The target is a bacterial DUF4160 domain-containing protein.

Target sequence: MSPTIFRERGYRFFFFSREESRSHVHVYCGSGEAKFWLEPEIELAKNYHLSRTQLKEIEGIIEAHYHELKSAWQRHFGS

Starting nanobody, numbered sequentially along its chain: QVQLQESGGGLVQAGGSLRLSCAASGRTIDDFTMGWFRQAPGKEREFVAAIARIGSYTNYADSVKGRFTISRDNAKNTVYLQMNSLKPEDTAVYYCAAAERRGRLGEYGYWGQGTQVTVSS

Here is the predicted structure of the unmutated complex.
């Protein structure tokens, strides 16, 4: 399992170990998981069992942590 | 273009409180993630707090969690930083910043000129 970047409100935010050129973050909780693109803007890429309410909550959390996520992406993938 | 102006800085004794304000003009803050950063003399600028444009979602640096609270009032086009239990280590110039989401990389691209906070023992 890939290392956690941070946890918030029962969600685990992490990068997948396989590389993709487009910045993204994976989100896991007990009821499901999702993938969000970080560039050019925050955008849902894939959803497995998360509700519309959960996805909106995750988007807000990503916004508040965006500086942290961008810094972590650069450290992890080198660009 | 959005212009940001901080106010509310000053000298305060350790254990005291201050509230910083960041008044925005030119554009409404509704579409921005708003943040506070600080820079002490001879140190790199560091993240303090952020508040999402969606809901009340916030993030804080570990060094300020439980003591500082970021908030926004979109009707007044203003962002606040309530600073409680201040320590000498909090002495710095505090900057308000805005990150636009659409059509941008989401980095903080707009900055105020800063307000000095000095905490004496």
């Amino acid at each position: 399992m890939s290392p956690t970047i941070f946890r918030e409100r029962g969600y685990r935010f992490f990068f997948f170990s396989r590389e993709e050129s487009r910045s993204h973050v994976h989100v896991y909780c007990g009821s499901g998981e999702a993938k969000f693109w970080l560039e050019p803007e925050i955008e849902l890429a894939k959803n497995y069992h998360l509700s519309r309410t959960q996805l909106k909550e995750i988007e807000g959390i990503i916004e508040a942590h965006y500086h942290e996520l961008k810094s972590a992406w650069q450290r992890h993938f080198g660009s | 273009q959005v212009q940001l102006q901080e106010s509310g800085g000053g000298l305060v004794q350790a254990g005291g409180s201050l509230r910083l304000s960041c008044a925005a003009s030119g554009r409404t803050i509704d579409d921005f993630t708003m943040g506070w950063f600080r820079q002490a003399p001879g140190k790199e600028r560091e993240f303090v707090a952020a508040i999402a444009r969606i809901g009340s979602y916030t993030n804080y640096a570990d060094s300020v969690k439980g003591r500082f609270t970021i908030s926004r009032d979109n009707a007044k086009n203003t962002v606040y930083l309530q600073m409680n239990s201040l320590k000498p280590e909090d002495t710095a110039v505090y900057y308000c910043a805005a990150a636009e989401r659409r059509g941008r990389l989401g980095e903080y691209g707009y900055w105020g000129q800063g307000t000095q906070v000095t905490v004496s023992s």

All structures and binding effects here are model predictions, and experiments might show something different.

## Trial 1: R53L/Y57F

In a word, the predicted binding of R53L/Y57F is worse. In CDR2, the binder's R53 forms a salt bridge and a backbone hydrogen bond with target E63, which uncharged leucine only grazes. F57 keeps tyrosine's packing against target R9, E57, G60 and I61, but binder N59 loses a hydrogen bond to target H65. The missing salt bridge is a plausible cause, though neither mutation is tested alone. The starting design remains the parent, the best so far.

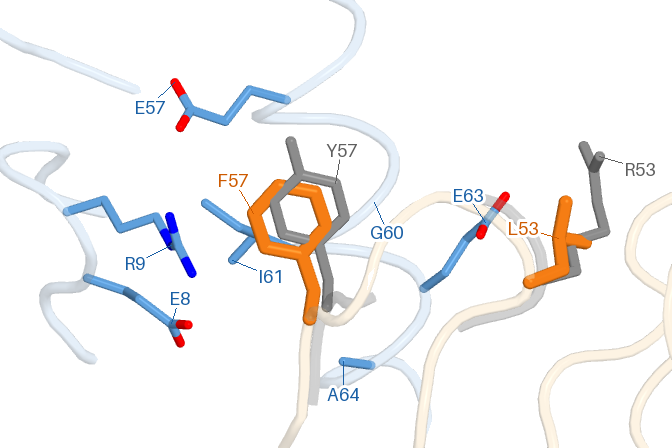
R53L/Y57F near target R9, E57 and E63, with old side chains in gray, new ones in orange and target residues in blue. In every panel, a dashed line is a polar contact in that particular model; the description keeps to bonds found in a majority of the models.

## Trial 2: R53Y/I54T

Following R53Y/I54T, the binder is predicted to bind far more weakly. Tyrosine cannot replace R53's charge pairing with target E63, while neighboring I54 only brushes the target in the parent. The variant cannot be placed reliably, so its new contacts are unknown, and it is dropped.

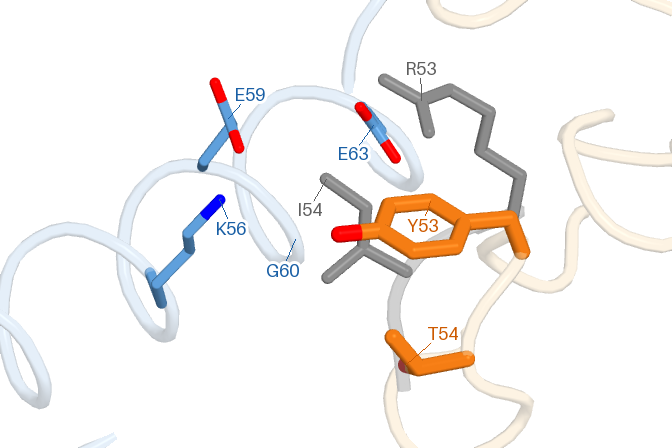
R53Y/I54T beside target K56, E59, G60 and E63.

## Trial 3: A52Q/G103Y/L105Y

In terms of predicted binding, A52Q/G103Y/L105Y is a large step backward. The binder's small A52 sits against target G60 and E63, while G103 and L105 in CDR3 skim the target. All three grow, so crowding is possible, but no dependable complex emerges to show where. The parent stays.

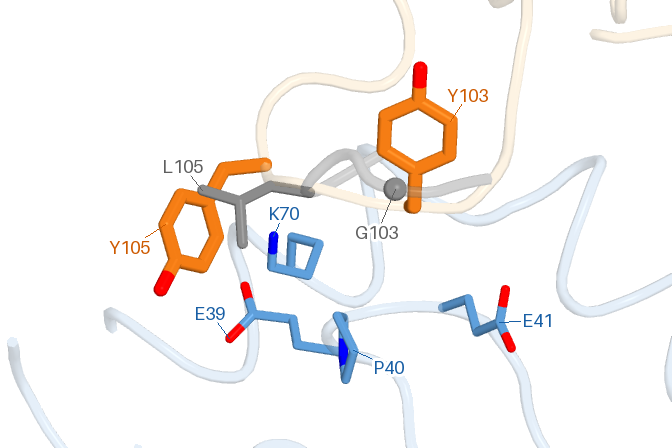
G103Y and L105Y near target E39, P40, E41 and K70.

## Trial 4: R104L/E107Q

Judged against the parent, R104L/E107Q has a modelled hold that is neither firmer nor looser. These CDR3 charges are peripheral: R104 grazes target P40 and E41, and E107 grazes Y66 and K70. L104 makes no lasting contact and Q107 still brushes Y66, suggesting little was at stake. Neither is kept.

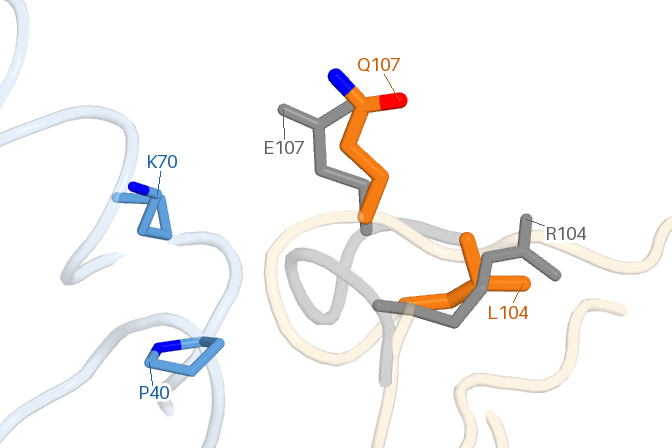
R104L/E107Q near target P40 and K70.

## Trial 5: A52V/T58M

A52V/T58M is predicted to be a much worse binder than the parent, with no trustworthy binding position. Binder T58 only skirts target A64 and H65, whereas A52 lies against the helix at G60. Both replacements for A52 are larger and fare badly, hinting at a tight space, though each comes with other mutations. The parent stands.

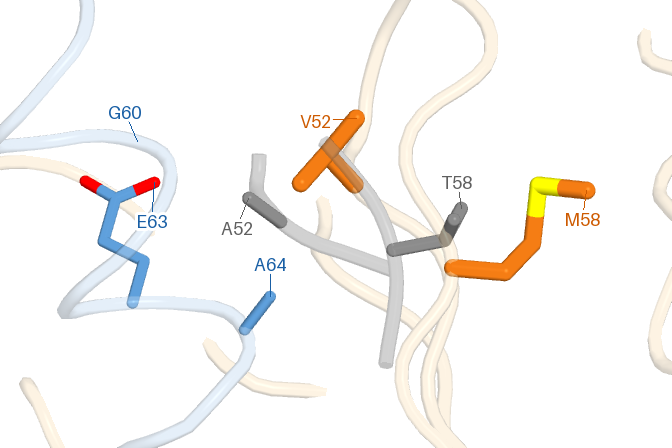
A52V/T58M beside target G60, E63 and A64.

## Trial 6: T33I

T33I likely makes a tighter binder, according to the prediction. In CDR1, threonine hardly reaches target E63, but isoleucine packs against both E63 and Y66. Its longer, nonpolar side chain probably suits the aromatic ring and the carbon stretch of the glutamate. This variant becomes the parent.

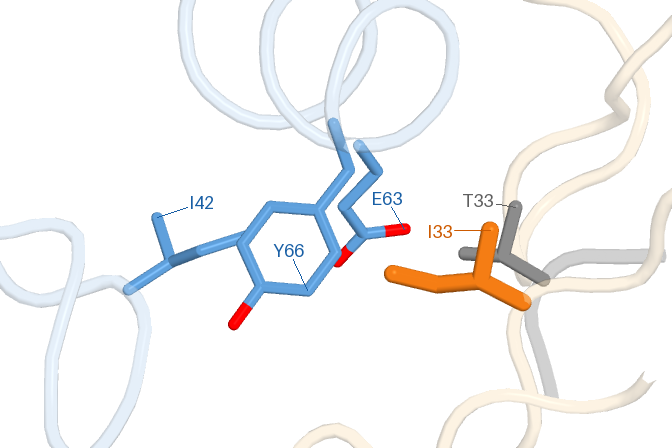
T33I with target I42, E63 and Y66.

## Trial 7: I33E/Y57N/N59S

Summed up briefly, the predicted binding of I33E/Y57N/N59S is far worse. The mutations put a negative charge near target E63, remove the binder's ring at 57, and shorten N59, which hydrogen bonds to target H65 and E68. Any could matter, and the modelled complex is too uncertain to separate them. All are discarded.

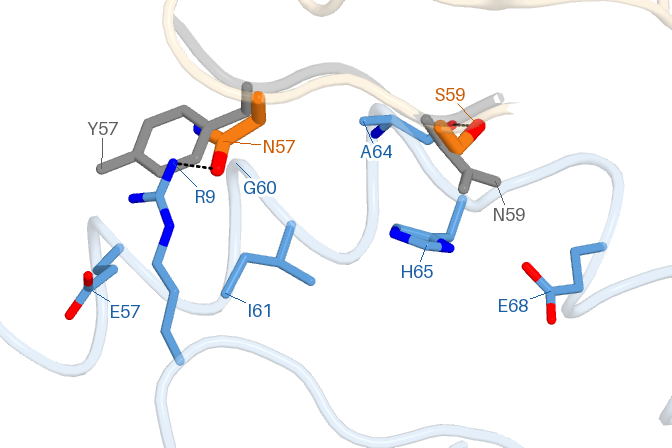
Y57N and N59S near target R9, I61, H65 and E68.

## Trial 8: A99K/L105H

Following A99K/L105H, the binder is expected to bind more strongly. In CDR3, A99 has no regular contact, while the longer lysine reaches target Y66 and packs against it. Position 105 makes no stable contact before or after, and binder R101 loses a hydrogen bond to the backbone of target I42. The contacts point to lysine without isolating it, and both mutations are carried forward.

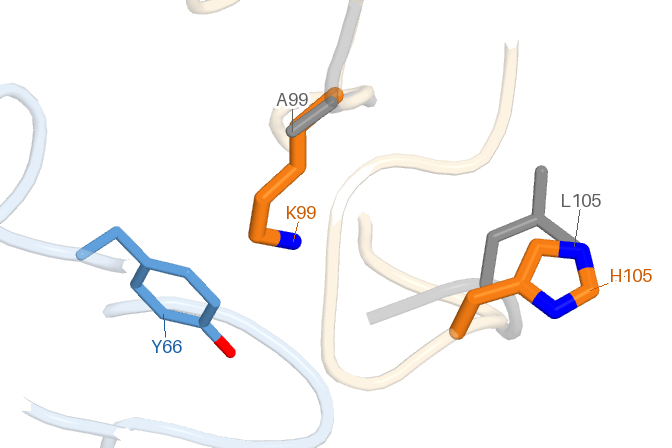
A99K/L105H with target Y66.

## Trial 9: Y57F/N59K

For predicted binding, Y57F/N59K is a major setback, leaving no reliable arrangement on the target. Phenylalanine preserved the ring's packing in trial 1, so suspicion leans toward lysine, which may fit poorly where the binder's compact N59 bonds to target H65 and E68. The parent is unchanged.

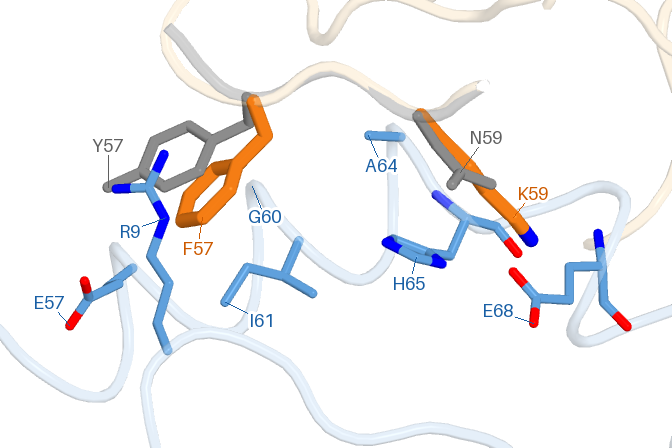
Y57F/N59K, laid onto the earlier design's pose, near target R9, I61, H65 and E68.

## Trial 10: S56G/Y57N/N59P

Against the parent, the computed grip of S56G/Y57N/N59P is far looser. In the parent, S56 makes a backbone hydrogen bond to target R9, beside the packing of Y57 and the bonds of N59. Glycine adds flexibility, asparagine lacks the ring, and proline has no polar side chain. Where this variant sits is unclear, and it is set aside.

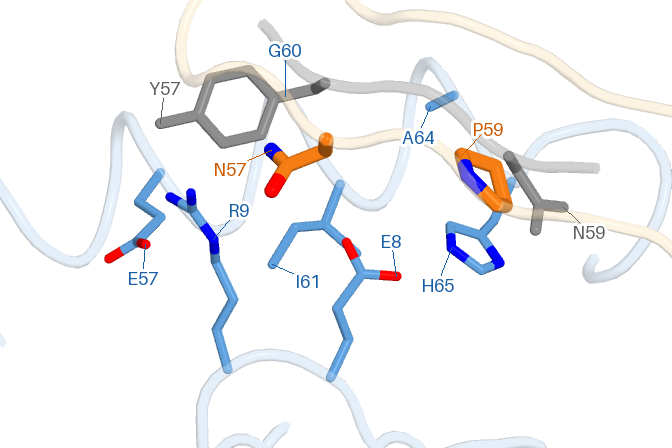
Y57N and N59P near target R9, I61, A64 and H65.

## Trial 11: Y57S/N59T

Y57S/N59T comes out as a far worse binder in the prediction. Serine keeps contact with target G60 but loses R9, E57 and I61. Threonine still rests on target A64 and H65, without asparagine's hydrogen bonds, and binder G106 loses its backbone bond to target Y66. Both side chains seem too short for their jobs, so the parent stays.

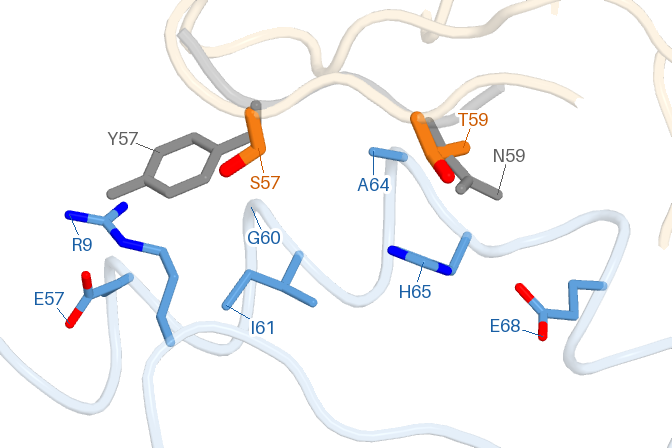
Y57S/N59T beside target R9, G60, I61, H65 and E68.

## Trial 12: F32Y/I54T/G103N

F32Y/I54T/G103N is predicted to make the binder tighter. Positions 32 and 54 have no sustained target contact before or after. G103 merely brushes target P40, whereas N103 hydrogen bonds to target E39 and Y66 and pairs backbone to backbone with P40. Binder R102 also settles against P40, though G106's bond to Y66 goes.

Asparagine's amide can both donate and accept hydrogen bonds, which suits this polar patch. It is the likeliest contributor, but is not tested alone. All three mutations enter the parent.

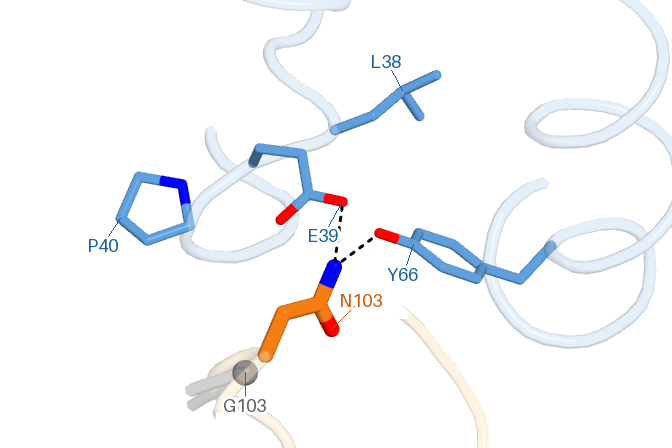
G103N with target L38, E39, P40 and Y66.

## Trial 13: N59Y

My short verdict on N59Y is much worse predicted binding. No convincing complex forms, perhaps because the bulky ring cannot reproduce asparagine's fit against target A64 and H65 or its bonds to H65 and E68. This single mutation shows that the position matters on its own, and N59 stays.

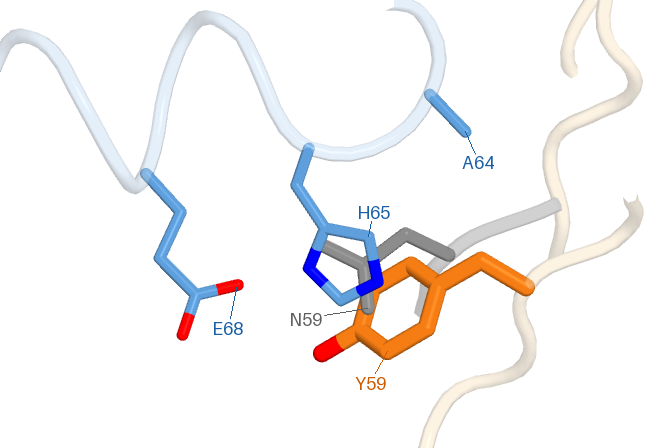
N59Y beside target A64, H65 and E68.

## Trial 14: K99V

After K99V, modelled binding is weaker. Valine still packs against target Y66, so that contact alone does not explain the result. Elsewhere, binder S56 loses its bond to target R9, R102 leaves P40, and E107 stops packing against Y66. Lysine's length or charge may help position the loops, and it is retained.

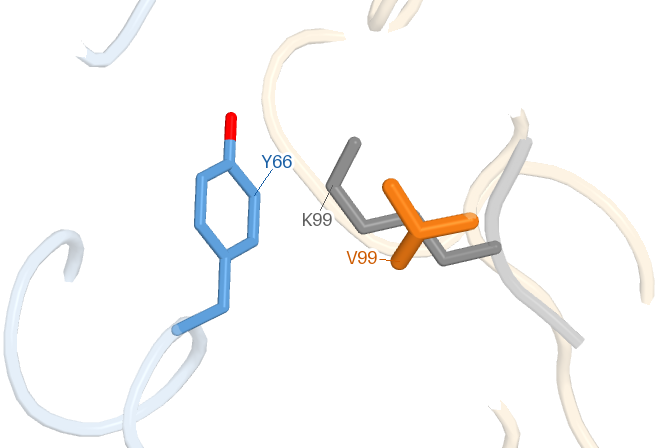
K99V next to target Y66.

## Trial 15: Y57T/T58V

In predicted binding, Y57T/T58V is a step backward. T57 contacts target G60, I61 and A64 but misses R9 and E57, while position 58 remains marginal. Hydrogen bonds vanish from binder S56 to target R9, N59 to E68, and N103 to Y66. Binder R102 gains packing against target E41 and G106 regains its bond to Y66, but these apparently fail to compensate. The parent stands.

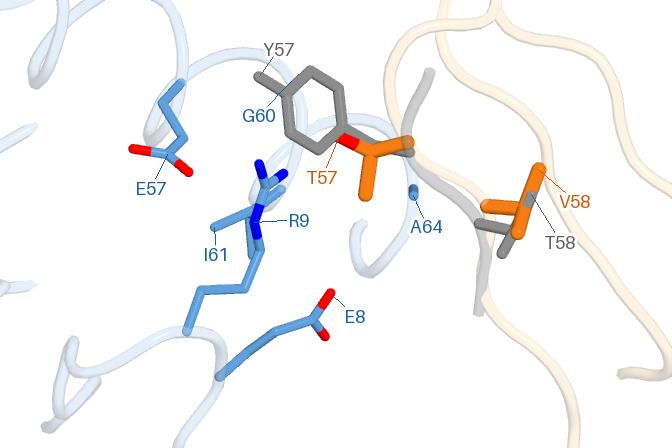
Y57T/T58V near target R9, E57, G60, I61 and A64.

## Trial 16: I33H

Compared with the parent, I33H has a far looser predicted hold. I33 now packs only against target E63, while histidine touches both E63 and Y66, so the contacts do not explain the loss. A flat, polar ring may suit this spot less well than isoleucine, which is kept.

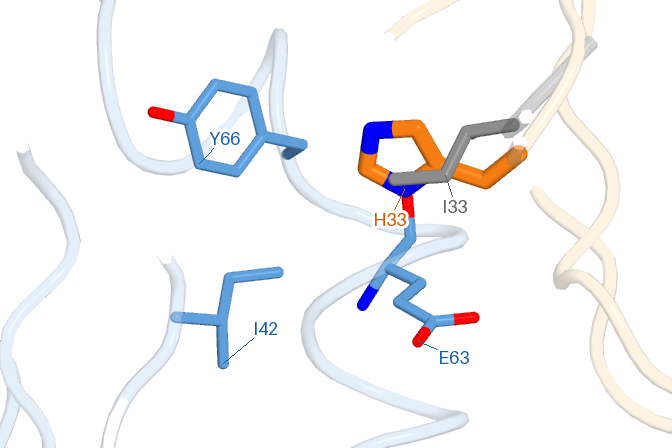
I33H with target I42, E63 and Y66.

## What this target wants

The best design comes from trial 12 and carries F32Y/T33I/I54T/A99K/G103N/L105H. Its predicted binding is far better than the starting design's, and its interface is modelled with confidence.

Final sequence: QVQLQESGGGLVQAGGSLRLSCAASGRTIDDYIMGWFRQAPGKEREFVAAIARTGSYTNYADSVKGRFTISRDNAKNTVYLQMNSLKPEDTAVYYCAAKERRNRHGEYGYWGQGTQVTVSS

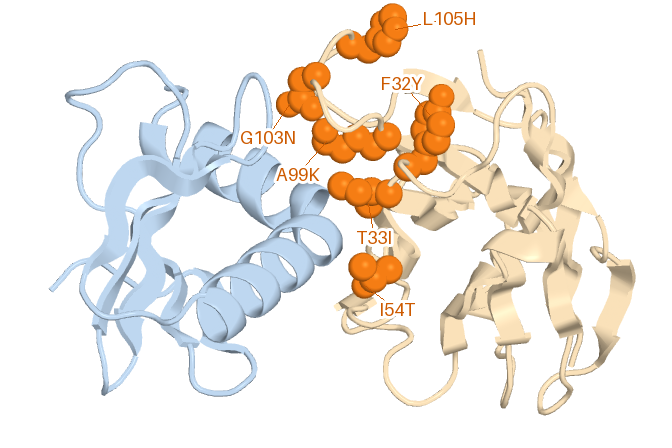
The final complex, with the target in pale blue, the binder in pale orange and side chains that differ from the start as orange spheres.

Along the target's helix, the predictions favor preserving the binder's CDR2 contacts: small A52 against G60, positive R53 pairing with E59 and E63, aromatic Y57 spanning R9 to I61, and N59 bonding to H65 and E68. Only N59 is tested alone among these.

They also favor nonpolar I33 against target E63, long K99 against Y66, and N103 bonding to the E39–P40 loop and Y66. The binder's E107 and framework residues F37 and F47 meet target H67, although the framework goes untested.

The predictions argue against histidine at binder position 33, valine at 99 and tyrosine at 59. With less certainty, they also discourage enlarging A52, neutralizing R53 or shrinking Y57.